# Designing a minibinder against a GIY-YIG domain-containing protein

The target is a GIY-YIG domain-containing protein from Alphaproteobacteria.

Target sequence: MREPEWLAKAEQIARCFRATTKNQRGALHSVYVVLLHDPAKAGRWGLYVGQTSRDPDWRFDQHKTGYKASGAVKRFGVRLLPHLVDHLNPMMQWESLEIEAALANALHDGGVAWVEGGH

Starting binder: NKREKFKEVIKEVQKKVDEAYKKLLKEVKKKGELSQEMRMDFPVAIADILNEQFEKKGLEHDPKLRHKAIKKFFKLGGKYLKEAEKVAKSQ

A model of the two together, with the target as the first chain:
Amino acid sequence: MREPEWLAKAEQIARCFRATTKNQRGALHSVYVVLLHDPAKAGRWGLYVGQTSRDPDWRFDQHKTGYKASGAVKRFGVRLLPHLVDHLNPMMQWESLEIEAALANALHDGGVAWVEGGH
Amino acid sequence: NKREKFKEVIKEVQKKVDEAYKKLLKEVKKKGELSQEMRMDFPVAIADILNEQFEKKGLEHDPKLRHKAIKKFFKLGGKYLKEAEKVAKSQ
């Protein structure tokens, strides 16, 4: 099963983002991106954008268990894509919420047909 | 001041994105299609234009202004891609 070629271009979109509050005192939030795959829908690939005060790896595992989970990540989450967003983290919560929403919108408007999260 | 520099960035990004869109349409008419590669190359061009113009005006360090511009121009890019798709189907 080959991952989509457009991931490299999604990375380029994500890497144009910047975080003013990166590493500031009290900056405890991370934005994260999860690769989604629905094998039933012609092998459809997508992205989920979220933010968390926890380690993104821990948050991904939490999604997979179903506790306070996005149904999309639970059902279709394959792996984190940390290199899309690692340059932003950690940041203040208000900025993580702004970037979460703006990144999800930018990916969708940039041609990723299936984008979840961004709230 | 930042407000005037931001207005200049927006104006120049708009101009360059429109130029990139005209090139996209020319390619669509030449090939008779809008391929997935063409679809993804256009947003990458928008990202490059944004980064270049923000650096030129010394605004690359302001995430709120960058987020505002990203939101605006990726939304415009999505609209342009829908228009390009219609052009491709009419070939």

All structures and effects on binding here are a model's predictions, presumably reasonable but not measured.

## Round 1: H67→S

Is the H67→S variant predicted to hold onto the target as well as before?

Result: Yes, and far better. On binder helix 3, histidine rests against target I99, whereas serine hydrogen-bonds to the backbone of target R18. Binder M40 gains contact with target V112, and binder L50 and F74 with target C16, suggesting a closer fit. This variant becomes the baseline.

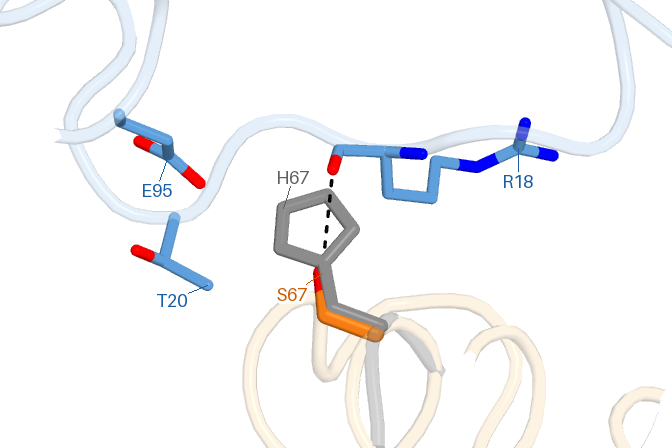
H67→S near target R18, T20 and E95, with the old binder laid onto the new pose (old side chain gray, new orange, target residues blue). The close-ups each come from a single predicted structure, whose polar contacts are dashed; only those that persist from model to model count as bonds in the text.

## Round 2: V44→R

Is the interaction likely to be reinforced by V44→R?

Result: No, it is predicted to be greatly undermined. Valine on helix 2 nestles among target K9, Q12 and I13. With arginine, the binder cannot be placed reliably, perhaps because a long, positive side chain fits poorly beside that lysine.

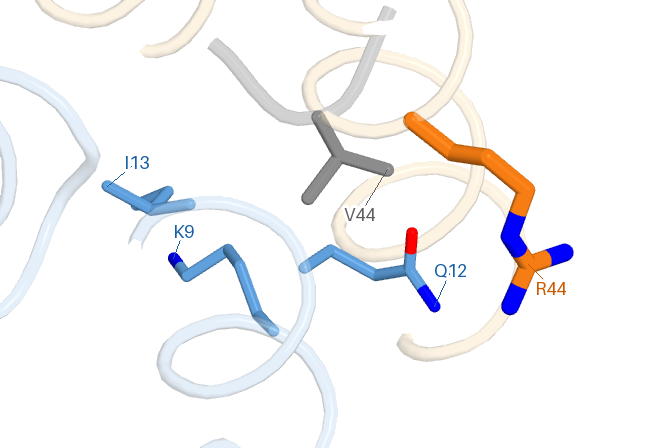
V44→R with target K9, Q12 and I13.

## Round 3: E37→Q

Is E37→Q expected to be affinity-enhancing, affinity-reducing or affinity-neutral?

Result: Strongly affinity-reducing, as modelled. Glutamate on helix 2 forms a salt bridge with target K9, which glutamine only grazes. Binder V44 also loses contact with target I13. Since glutamate and glutamine are similar in size, the charge probably matters.

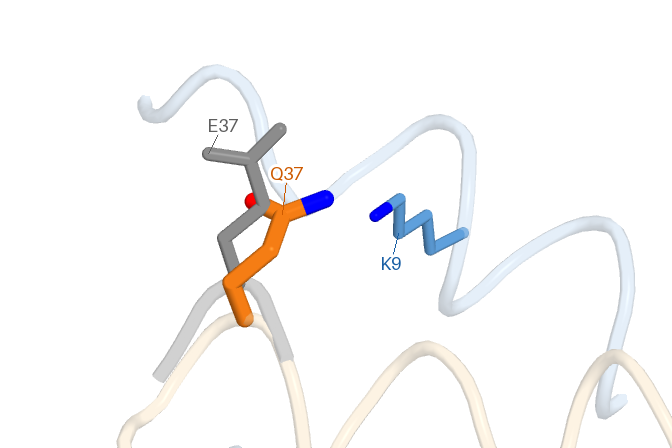
E37→Q beside target K9.

## Round 4: A47→G

Is the A47→G variant predicted to bind more strongly?

Result: No, its predicted binding is much weaker. Alanine's methyl group on helix 2 lies against target C16, and glycine all but gives up that contact. Binder L50 also parts from target C16, and binder F74 from target I13 and A106, so one methyl may support a wider patch.

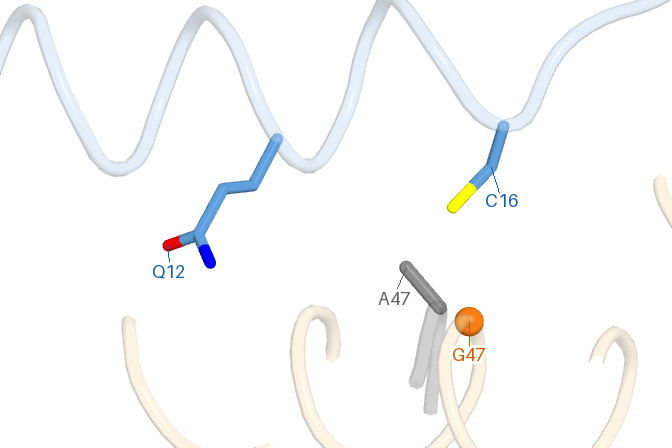
A47→G near target Q12 and C16.

## Round 5: A47→M

Should someone ordering the A47→M variant expect better or worse binding than the baseline's?

Result: Far worse; predicted binding drops. Methionine yields no trustworthy placement and may be too large for the space against target C16. With glycine also losing, this position seems to need a small side chain.

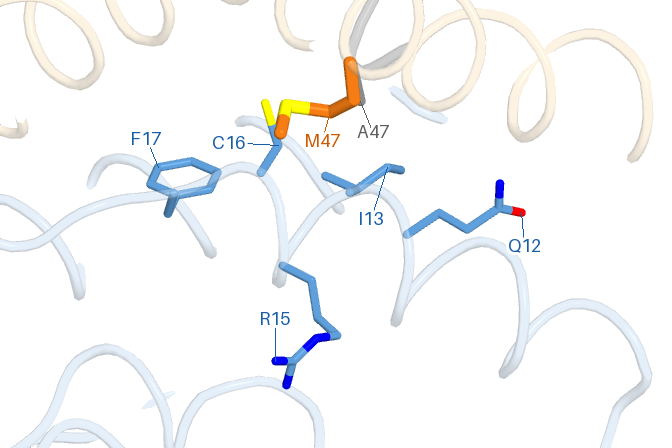
A47→M laid onto the earlier design's pose, near target Q12, I13, R15, C16 and F17.

## Round 6: S67→Y

Does computed binding rise after S67→Y?

Result: No, it falls sharply in the model. Tyrosine trades serine's bond to target R18 for one to the backbone of target E98, and leans on target E98 and I99. Binder V44 loses target I13. Like histidine, this rigid ring may disturb the fit despite making contacts of its own.

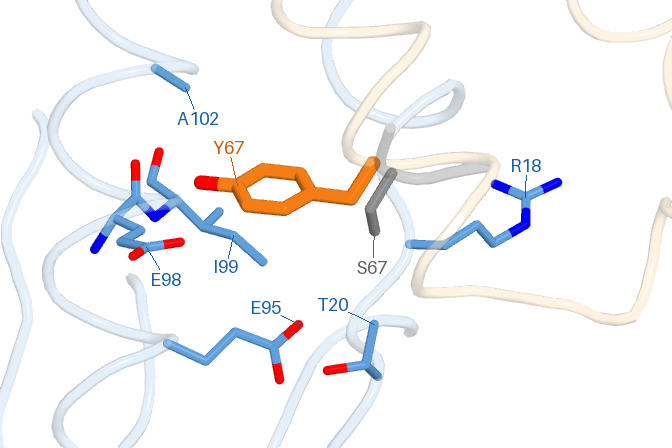
S67→Y with target R18, E98 and I99.

## Round 7: S67→D

Does the modelled S67→D variant hold on as well as the baseline?

Result: No, it is predicted to hold on far less well. The hydrogen bond to target R18 disappears, as does binder V44's contact with target I13. Aspartate is small, but its negative charge sits near target E98, making repulsion a likely cause.

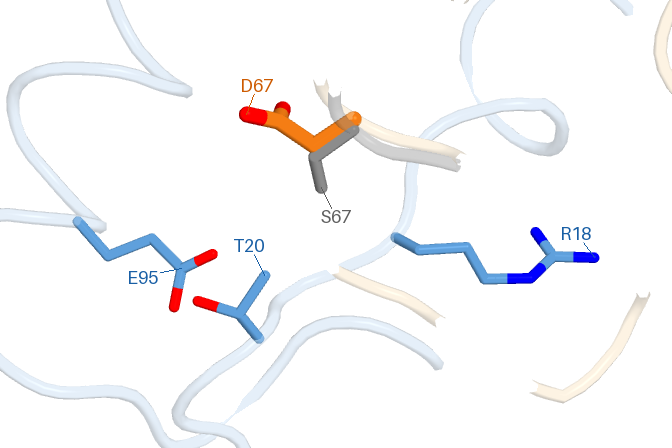
S67→D near target R18, T20 and E95.

## Round 8: S67→L

Is S67→L likely to reinforce the interaction?

Result: Yes, the prediction is a reinforced interaction. Leucine exchanges serine's hydrogen bond for packing against target F17 and E98. Binder P63 gains target R18 and A19, and binder K71 gains target A102, although binder M40, V44 and L50 give up contacts. Nonpolar packing without a rigid ring apparently outweighs these losses. The baseline now carries L67.

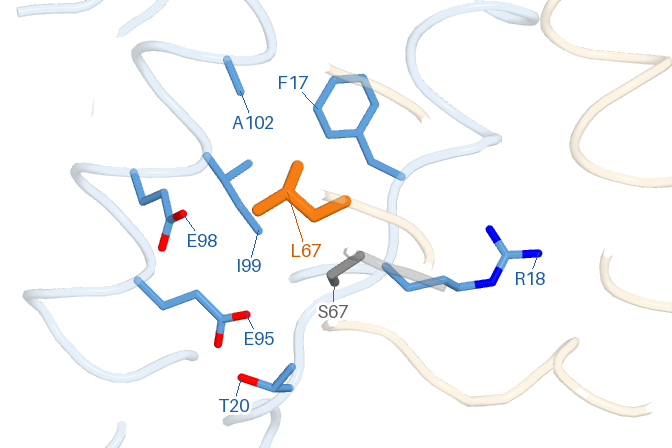
S67→L with target F17, R18, E98 and A102.

## Round 9: P63→G

Is stronger binding predicted for the P63→G variant?

Result: No, it appears comparable. Proline on helix 3 lies along target loop residues R18, A19 and T20, while glycine only brushes that loop. This packing seems dispensable, but the baseline keeps proline.

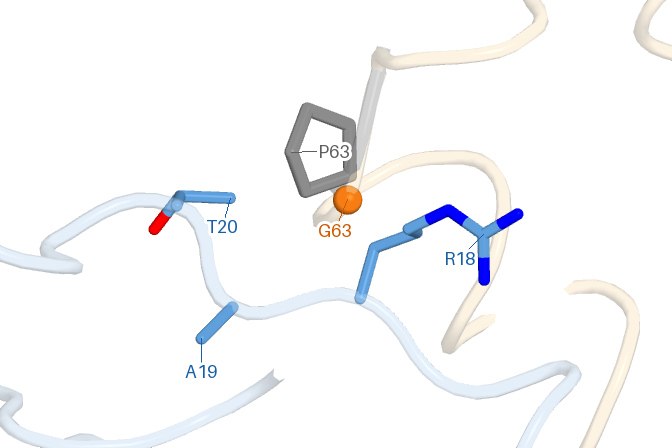
P63→G beside target R18, A19 and T20.

## Round 10: L67→E

If ordered, would the L67→E variant be expected to bind better or worse?

Result: Much worse; computed binding drops. Glutamate touches target T20 in place of F17 and lies near the target's acidic E95 and E98. Binder P63 and K71 also lose contacts. As with aspartate, repulsion is the probable explanation.

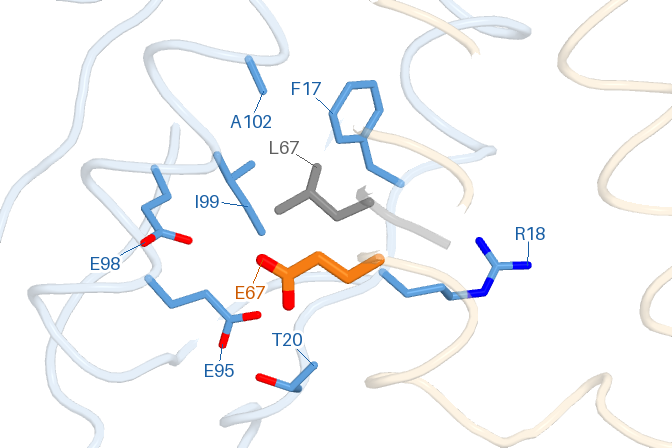
L67→E with target F17, T20, E95 and E98.

## Round 11: V44→N

Does binding rise in the model after V44→N?

Result: No, it is predicted to fall steeply. Asparagine still meets target K9 and Q12, and the residue now hydrogen-bonds to both, while binder D48 bonds to target Q12. The contacts alone do not explain the drop. Possibly the new bonds fail to repay the cost of removing polar groups from water.

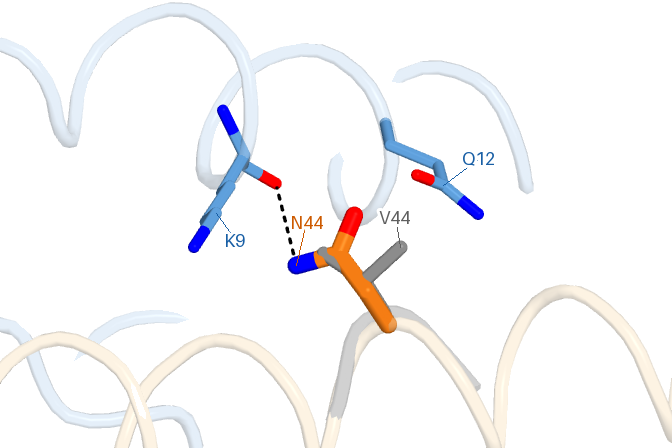
V44→N beside target K9 and Q12.

## Round 12: L81→R

Which predicted category fits L81→R: affinity-enhancing, affinity-reducing or affinity-neutral?

Result: Affinity-neutral, as computed. Leucine on helix 3 scarcely reaches target D109. Arginine bonds to that residue's backbone and rests on target G111, but binder Q36 loses its own bond to G111. Gain and loss may cancel, and the baseline keeps leucine.

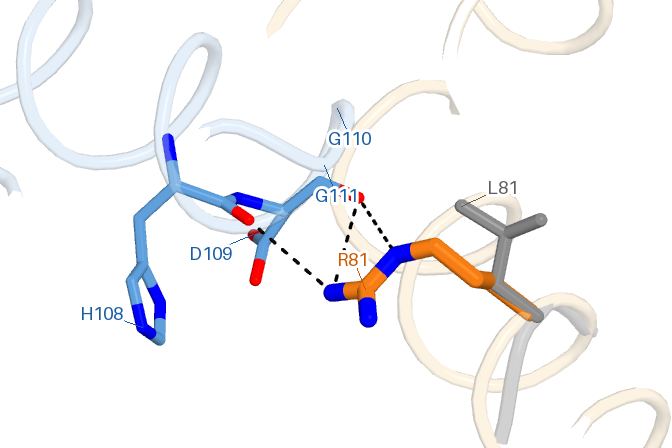
L81→R near target H108, D109, G110 and G111.

## Round 13: K75→H

Is the K75→H variant expected to hold on as well as before?

Result: Yes, just as well in the model. Both side chains on helix 3 only skim target D109, so the replacement probably has little to disturb. It is not carried forward.

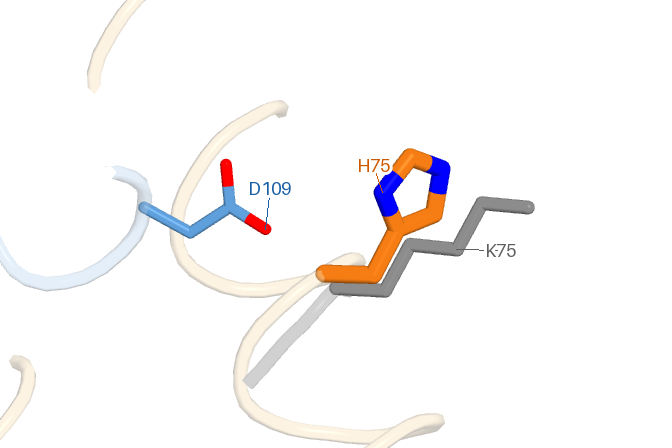
K75→H near target D109.

## Round 14: G78→R

Is the interaction likely to be reinforced by G78→R?

Result: No, it is predicted to be undermined. Glycine on helix 3 makes little contact with target D109, while arginine packs against it and forms a salt bridge. However, binder K71 loses target A102. The added bulk may shift the helix at a cost the bridge cannot cover.

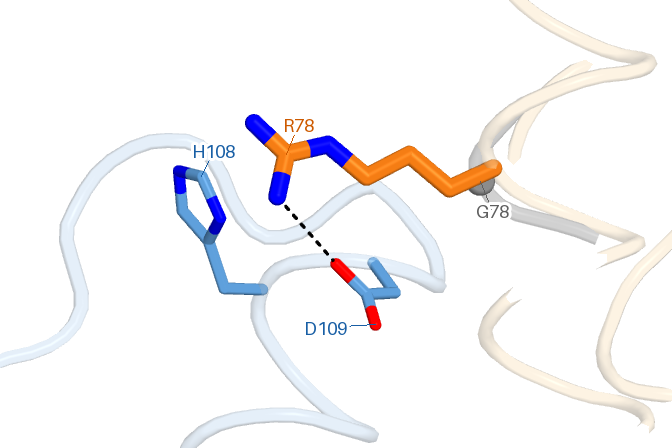
G78→R beside target H108 and D109.

## Round 15: K71→Q

Is K71→Q predicted to enhance affinity, reduce it or leave it alone?

Result: Predicted affinity stays about the same. Glutamine on helix 3 keeps the contact with target A102 but drops lysine's salt bridge to target E98. That bridge seems to matter much less than the one lost in round 3. The baseline retains lysine.

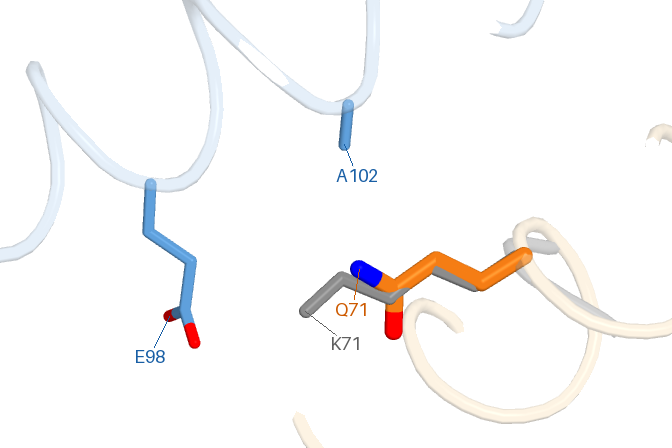
K71→Q with target E98 and A102.

## Round 16: P43→G

Is the P43→G variant predicted to bind more strongly?

Result: Yes, its modelled binding is stronger. Proline on helix 2 presses on target I13 and G110, which glycine hardly contacts. Binder F74 leaves target C16 and gains D109 and G110, while binder G78 forms a backbone-to-backbone hydrogen bond with target D109. Removing the ring may let helix 3 settle against this part of the target. G43 joins L67 in the baseline.

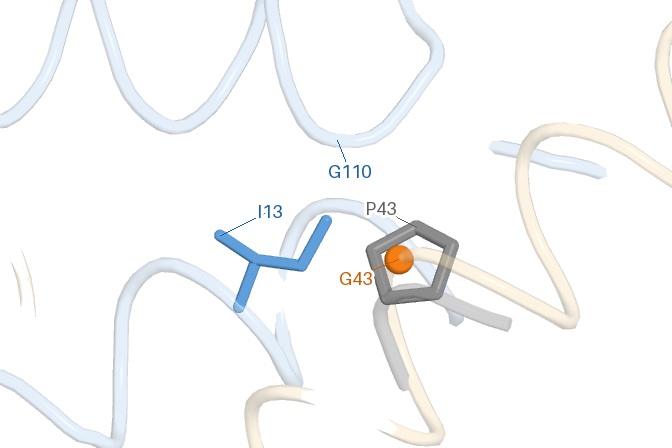
P43→G beside target I13 and G110.

## Round 17: E60→D

For someone choosing what to order, is the E60→D variant expected to bind better or worse?

Result: Neither; predicted binding is about the same. Glutamate in this binder loop only grazes target R18, and the shorter aspartate makes no lasting contact, so little seems to be at stake. Glutamate stays.

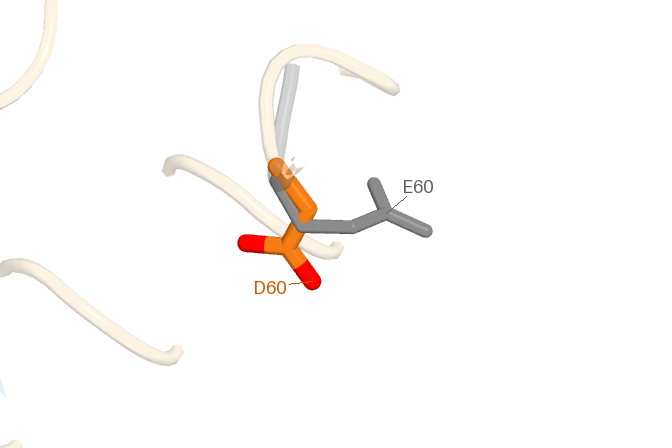
E60→D, with no target residue close enough to be drawn.

## Round 18: Q36→Y

Does predicted binding rise after Q36→Y?

Result: No, it stays flat. Glutamine on helix 2 touches target W6 and bonds to the backbone of target G111. Tyrosine covers target W6, V112 and A113 and bonds to the A113 backbone, while binder R39 takes over the bond to target G111. The extra contacts bring no evident advantage, and the baseline stands.

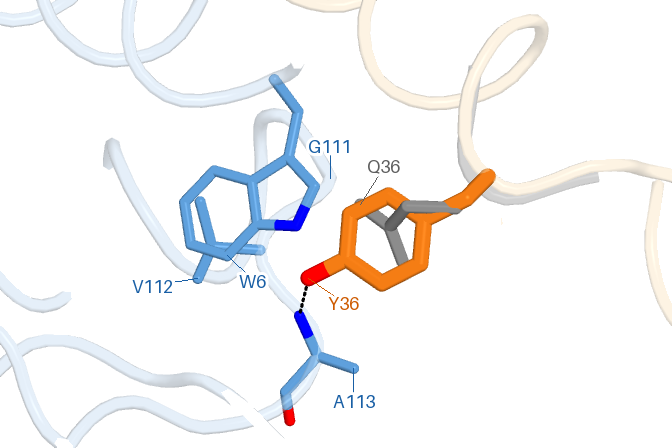
Q36→Y with target W6, G111, V112 and A113.

## The design with P43→G/H67→L

The best design overall is the baseline from round 16, which is predicted to bind far better than the start.

Final binder: NKREKFKEVIKEVQKKVDEAYKKLLKEVKKKGELSQEMRMDFGVAIADILNEQFEKKGLEHDPKLRLKAIKKFFKLGGKYLKEAEKVAKSQ

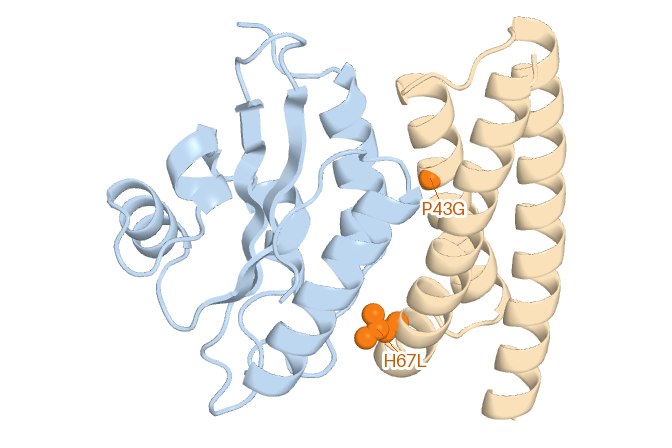
The whole final complex, target pale blue and binder pale orange, with the P43→G/H67→L replacements as orange spheres.

## What this target wants from a binder

The predictions favor close, largely nonpolar packing by two helices. On binder helix 2, M40 covers the patch around target W6, V44 meets target K9 and Q12, and A47 fits against target C16. Valine is preferred to asparagine or arginine at 44, and alanine to glycine or methionine at 47. Negative charge appears to suit target K9: binder D41 pairs with it in the final design, and neutralizing binder E37 in an earlier baseline is costly.

On helix 3, the predictions favor leucine at 67, against target F17, with serine next. Aromatic rings and acids there are best avoided. Binder I70 and F74 add hydrophobic packing, and binder R66 bonds to the backbone of target C16, although these three, like binder M40 and D41, are never varied.

Near target D109 and G110, leaving room is favored: glycine beats proline at binder position 43 and arginine at 78. An added hydrogen bond or salt bridge does not by itself promise stronger predicted binding.